Scientist: The target is the RNA chaperone Hfq from Paraburkholderia.

Target sequence: MTALPDVQDDFLRILIKNKTAVNVFLVSGIRLSGQLAAFDQFAVLLGSDSGSQLVFKHAISTVLPVNGRAQASEPTEVPVSGGKPNHVRGRVR

Starting minibinder: SEVEFPLPNVRLTVIIDEENNVVIPILTIGPKLSERTRRELEELMRNMDSIRRRVIRIVRRKGMPKVTDERIDAMFRRLIDLIKRFLQ

Backbone model:
Amino acid sequence: MTALPDVQDDFLRILIKNKTAVNVFLVSGIRLSGQLAAFDQFAVLLGSDSGSQLVFKHAISTVLPVNGRAQASEPTEVPVSGGKPNHVRGRVR
Amino acid sequence: SEVEFPLPNVRLTVIIDEENNVVIPILTIGPKLSERTRRELEELMRNMDSIRRRVIRIVRRKGMPKVTDERIDAMFRRLIDLIKRFLQ
């Protein structure tokens, strides 16, 4: 999968503008959920009613809208809880 | 393995993923950017060198050759810069 940097940033900008709920999958298998609030060249900021999470792009495998379409904005998952991420491989301590 | 620095409204979790040869910092900030939350972010920054050194020790012990001290240092510098921008 090859994308120009400007195309990737445009995708993220659309998600922010539409307040799209997303799942962010990390390379470790951890899943973070929320609305994409901001990004820069190194990191993304996810927001929810329970707070915000900052994670580096190098740790991100995939960003998917909750409904499974890249530009759609329909939440099906509870926003990321403050303090602890959930992930599929076990608990973060 | 992981290294945590938990405060009431701020938490830094650094996941050390030996299987994927990656170090993943996750900074969690509570819902209100209160004065208390600001002070906690500043406290985290004051402790960042200690956290960085702990992460380096674990990475060295586990033998993660692609994760060099230089890459860890750069990652923590960027984390501090991002926190400073968040506080502005």

Colleague: All the structures and binding outcomes here are computed predictions, not measurements.

Scientist: What happens with T13I and M75I in the binder?

Colleague: The variant is predicted to bind about as well as the starting design, which remains the incumbent. Position 13, on the second strand, has no steady target contact either way. On the second helix, Met75 touches the target's Phe56 and His58, while isoleucine reaches only His58. Binder Ile15 also loses target Ile30, and binder Leu82 loses target Ala43, at no evident cost.

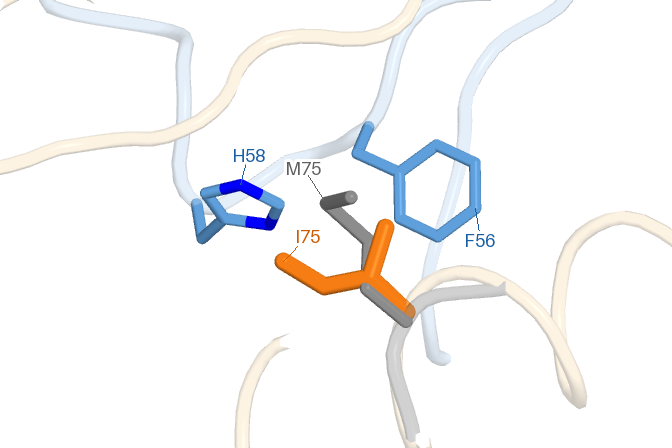
The binder's M75I change is shown near Phe56 and His58, with the old side chain gray, the new one orange and target residues blue. The close-ups each come from a single predicted structure, whose polar contacts are dashed; only those that persist from model to model count as bonds in the text.

Scientist: And N20F with R78E?

Colleague: That pair underperforms badly in silico. Loop residue Asn20 hydrogen-bonds to the backbone of target Val27, whereas phenylalanine just rests against target Ser28. On the second helix, Arg78 lies against the target's Phe42 and Phe56, and glutamate keeps only Phe56. The pose shifts, making new contacts with target Leu26 and Gln53, but binder Val23 and Met75 lose target His58. Either change could be responsible.

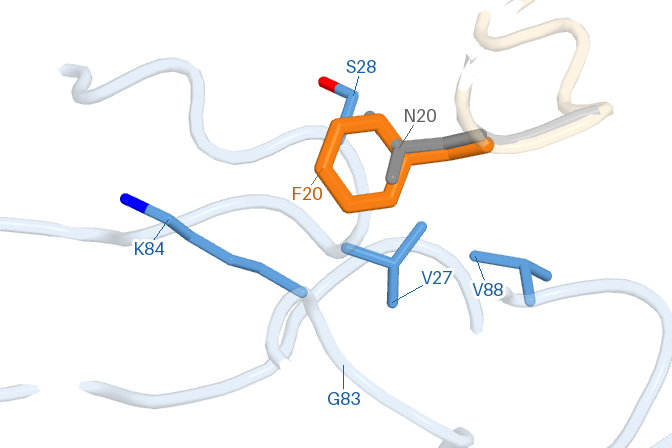
N20F is shown near target Val27 and Ser28, with the old binder laid onto the new pose.

Scientist: What about L79R, on that same helix?

Colleague: Predicted binding is far worse. Leu79 sits against target Phe56, and with arginine the binder cannot be placed reliably. A charge probably fits poorly in this hydrophobic patch.

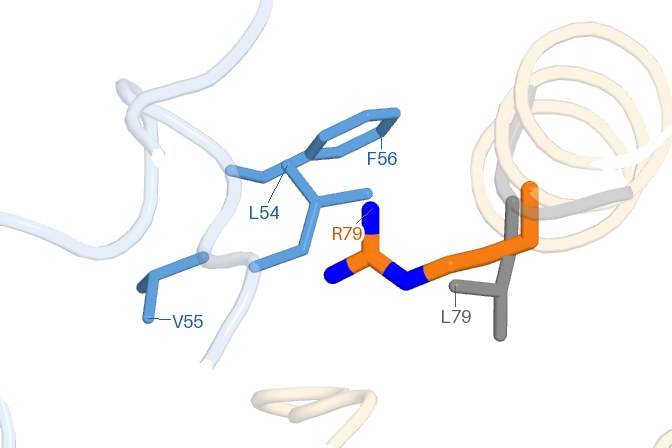
L79R is shown with target Leu54, Val55 and Phe56.

Scientist: Does S34D, in a binder loop, matter?

Colleague: It makes no real difference in silico. Neither serine nor aspartate steadily touches the target, which may be why the charge is tolerated.

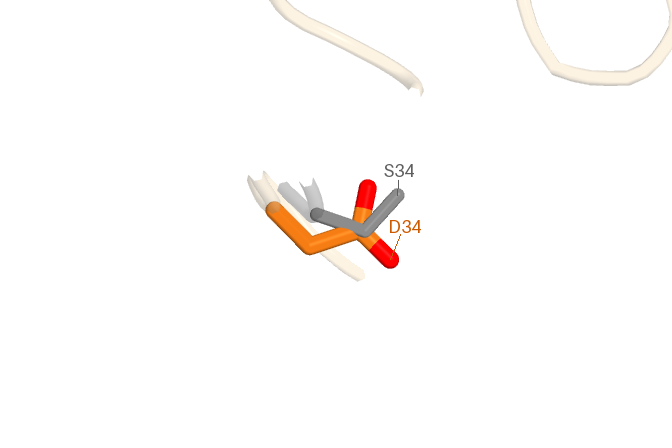
S34D is shown, with no target residue close enough to draw.

Scientist: How does N47A, on the first helix, fare?

Colleague: It is predicted to bind much like the incumbent. Neither side chain has a lasting target contact. Binder Leu82 again slips off target Ala43, so that touch looks dispensable.

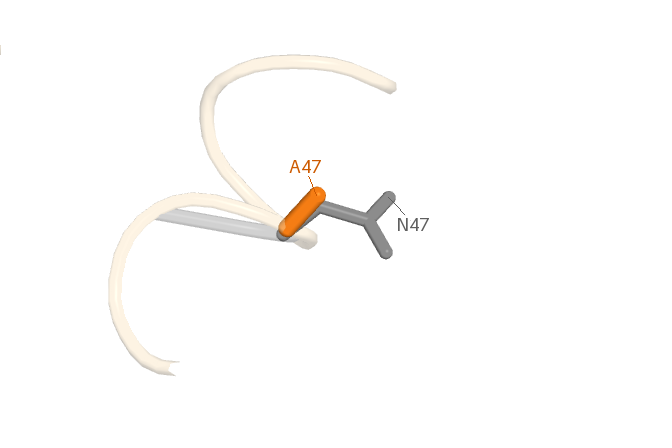
N47A is shown, with no target residue within drawing range.

Scientist: What do I15T and E19G do together?

Colleague: They leave predicted binding about level. Ile15, on the second strand, leans on target Ile30, which the smaller threonine only grazes. Loop position 19 makes no steady contact as glutamate or glycine. The Ile30 contact seems to contribute little.

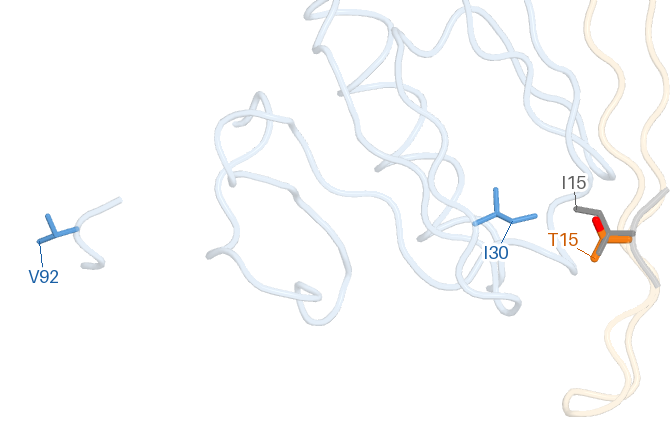
I15T is shown with target Ile30 and Val92.

Scientist: And reversing a charge with E4R?

Colleague: The variant matches the incumbent in silico. This first-strand position has no consistent partner on the target with either charge.

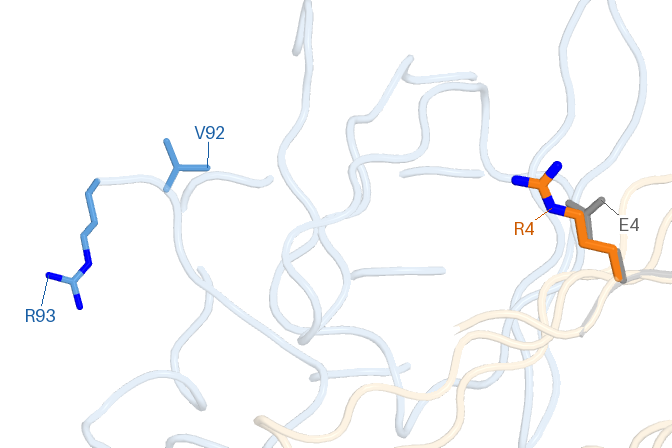
E4R is shown with target Val92 and Arg93.

Scientist: How about L27M with P31E?

Colleague: This variant is predicted to bind worse. On the binder's third strand, Leu27 pairs backbone to backbone with target Leu54 and touches its side chain, and methionine preserves both interactions. In the following loop, Pro31 nestles against the target's Ser50 and Gly51, but glutamate has no steady contact. Binder Met75 also loses target His58. Losing proline's compact, rigid ring is a plausible cause, though the changes are not separated.

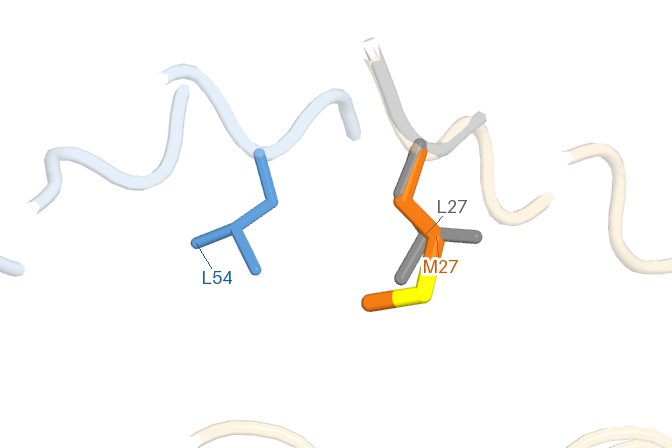
L27M is shown beside target Leu54.

Scientist: What comes of I24L and R78K?

Colleague: They underperform by a wide margin in silico. Ile24, on the third strand, touches target Ala59, and leucine adds target Val27. Lysine at 78 keeps target Phe42 but loses Phe56, and binder Ile15 loses target Ile30. Arginine's flat guanidinium group may suit the aromatic pair better, and both variants replacing it fare badly. Each carries another change, however, and leucine is generally less suited to strands than isoleucine.

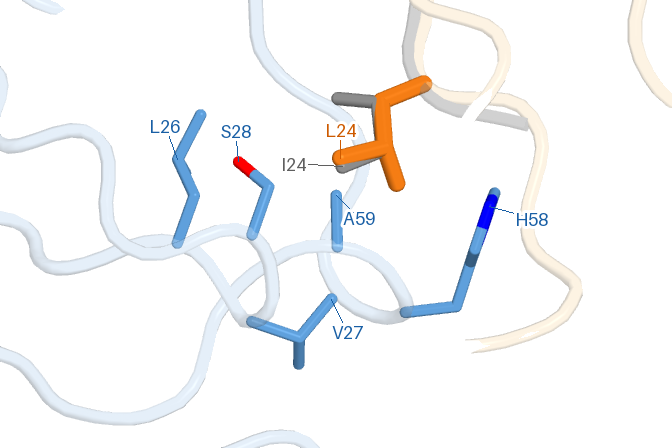
I24L is shown near target Leu26, Val27 and Ala59.

Scientist: And E4Q with R85K?

Colleague: Predicted binding is essentially unchanged. Position 4 still makes no steady contact. On the second helix, lysine keeps the salt bridge that Arg85 forms with target Asp40, so either positive side chain appears to serve.

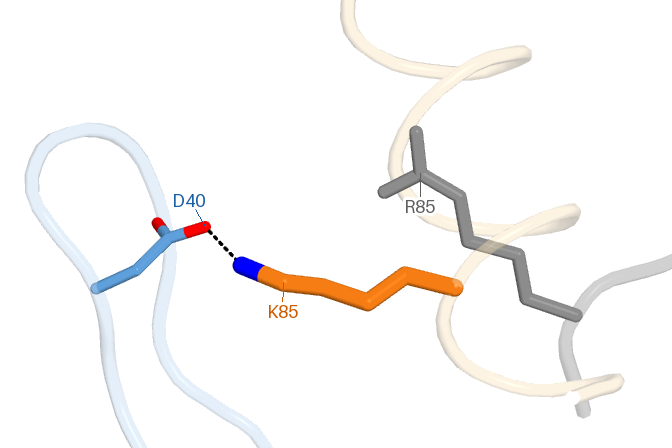
R85K is shown with target Asp40.

Scientist: What does D17Q do on the second strand?

Colleague: It underperforms the incumbent in silico. Asp17 touches target Ser28, and glutamine keeps that contact while adding a hydrogen bond to its backbone. But binder Asn20 loses its bond to target Val27, binder Val23 loses its backbone bond to target His58, and binder Met75 leaves His58 too. The longer side chain may gain its bond by unsettling its neighbours.

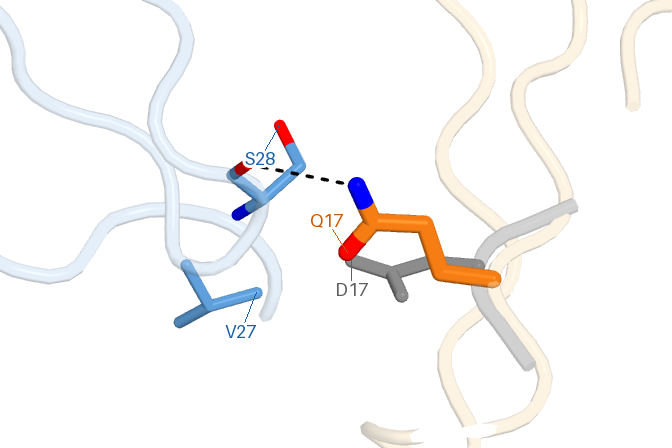
D17Q is shown with target Val27 and Ser28.

Scientist: What about T28S together with M75L?

Colleague: This variant is predicted to bind better and becomes the incumbent, so both changes carry forward. On the third strand, Thr28 merely touches target Gln53, whereas serine hydrogen-bonds to it. Leucine at 75 retains the target's Phe56 and His58, unlike the earlier isoleucine, and is less flexible than methionine. The new bond, the firmer side chain or both could account for the gain.

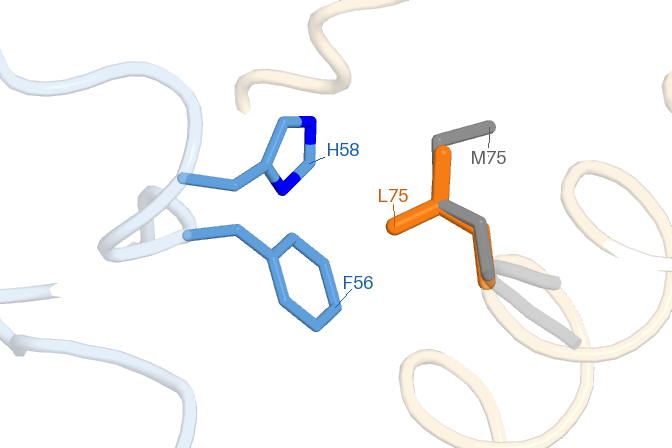
M75L is shown with target Phe56 and His58.

Scientist: On that background, how do D17P and V22I fare?

Colleague: They perform about the same in silico, so the incumbent stays. Proline keeps the contact with target Ser28. On the third strand, Val22 only brushes the target's Val27 and His58, while isoleucine settles against both and Ala59. Binder Asn20 loses its bond to Val27. Gain and loss may cancel, and losing that bond need not be costly.

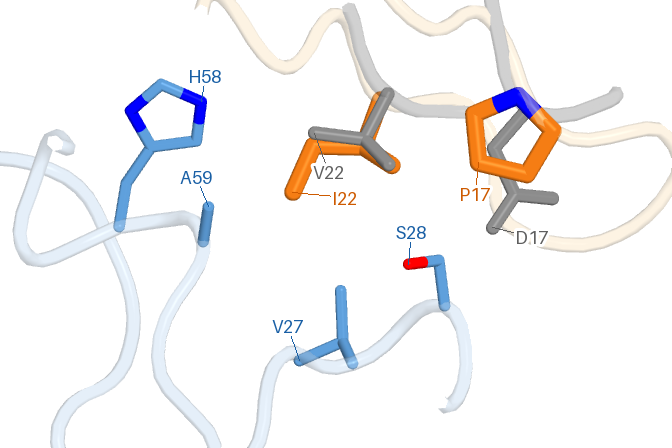
V22I and D17P are shown with target Val27, Ser28, His58 and Ala59.

Scientist: And L82Y, on the second helix?

Colleague: It outperforms the incumbent in silico and takes its place. Leu82 touches the target's Leu54 and Phe56. Tyrosine keeps both, reaches target Ala43 and Asp40, and hydrogen-bonds to Asp40. Its ring seems to cover the hydrophobic patch while its hydroxyl meets the acidic rim. As the only change, it earns the credit.

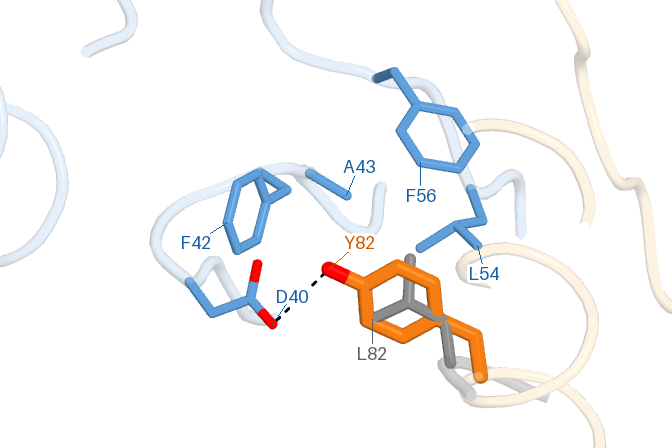
L82Y is shown with target Asp40, Phe42, Ala43, Leu54 and Phe56.

Scientist: What happens with P25R, on the third strand?

Colleague: The variant is predicted to bind much worse. Pro25 rests on target Phe56. Arginine gives that up, touching target Leu32 and hydrogen-bonding to target Gln53, while the binder's Ser28 loses its own bond to Gln53. The long side chain apparently abandons a useful nonpolar contact and displaces an existing polar one.

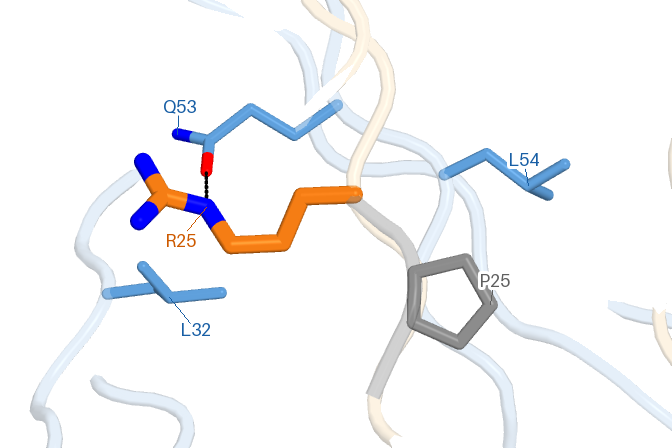
P25R is shown with target Leu32, Gln53 and Leu54, with the old binder laid onto the new pose.

Scientist: And L27K with Y82H?

Colleague: In silico it underperforms severely, and no dependable binding arrangement emerges. In the incumbent, both Leu27 and Tyr82 touch target Leu54. Lysine would bring a charge to that nonpolar spot, and the shorter histidine might not reach target Asp40. Neither explanation is tested alone.

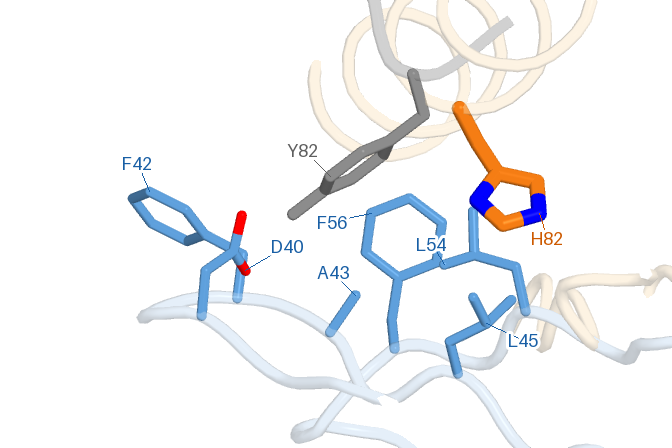
Y82H is shown near target Asp40, Leu54 and Phe56, with the variant laid onto the earlier design's pose.

Scientist: Which design comes out best overall?

Colleague: The one carrying T28S, M75L and L82Y. It is predicted to bind better than the start, with a confidently modelled interface.

Final sequence: SEVEFPLPNVRLTVIIDEENNVVIPILSIGPKLSERTRRELEELMRNMDSIRRRVIRIVRRKGMPKVTDERIDALFRRLIDYIKRFLQ

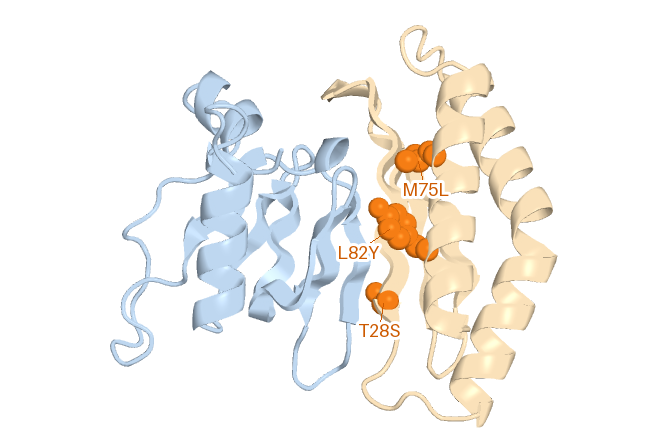
The final complex is shown with the target pale blue, the binder pale orange and the side chains that differ from the start as orange spheres.

Scientist: So what does this target want from a binder?

Colleague: The predictions favor a strand laid along the target's own, with binder Leu27 and Ile29 pairing with the backbone of target Leu54 and Ser52, and binder Val23 bonding through its backbone to target His58. They also favor nonpolar cover for the target's Leu54 and Phe56, supplied by binder Pro25, Leu27, Leu75, Leu79 and the ring of Tyr82. Nearby, binder Phe86 touches target Leu45.

Around that core, the favored binder offers Tyr82's hydroxyl and a positive side chain at 85 to target Asp40, and a small hydrogen-bonding serine at 28 to target Gln53. Its Arg78, Ile24 and Pro31 are worth keeping, though the evidence comes from paired changes. Binder positions 4, 13, 15, 19, 34 and 47 tolerate the replacements tried.

The predictions disfavor arginine at binder positions 25 and 79, and probably a charge at 27. They also warn against adding a hydrogen bond at the expense of established contacts, as glutamine at 17 does.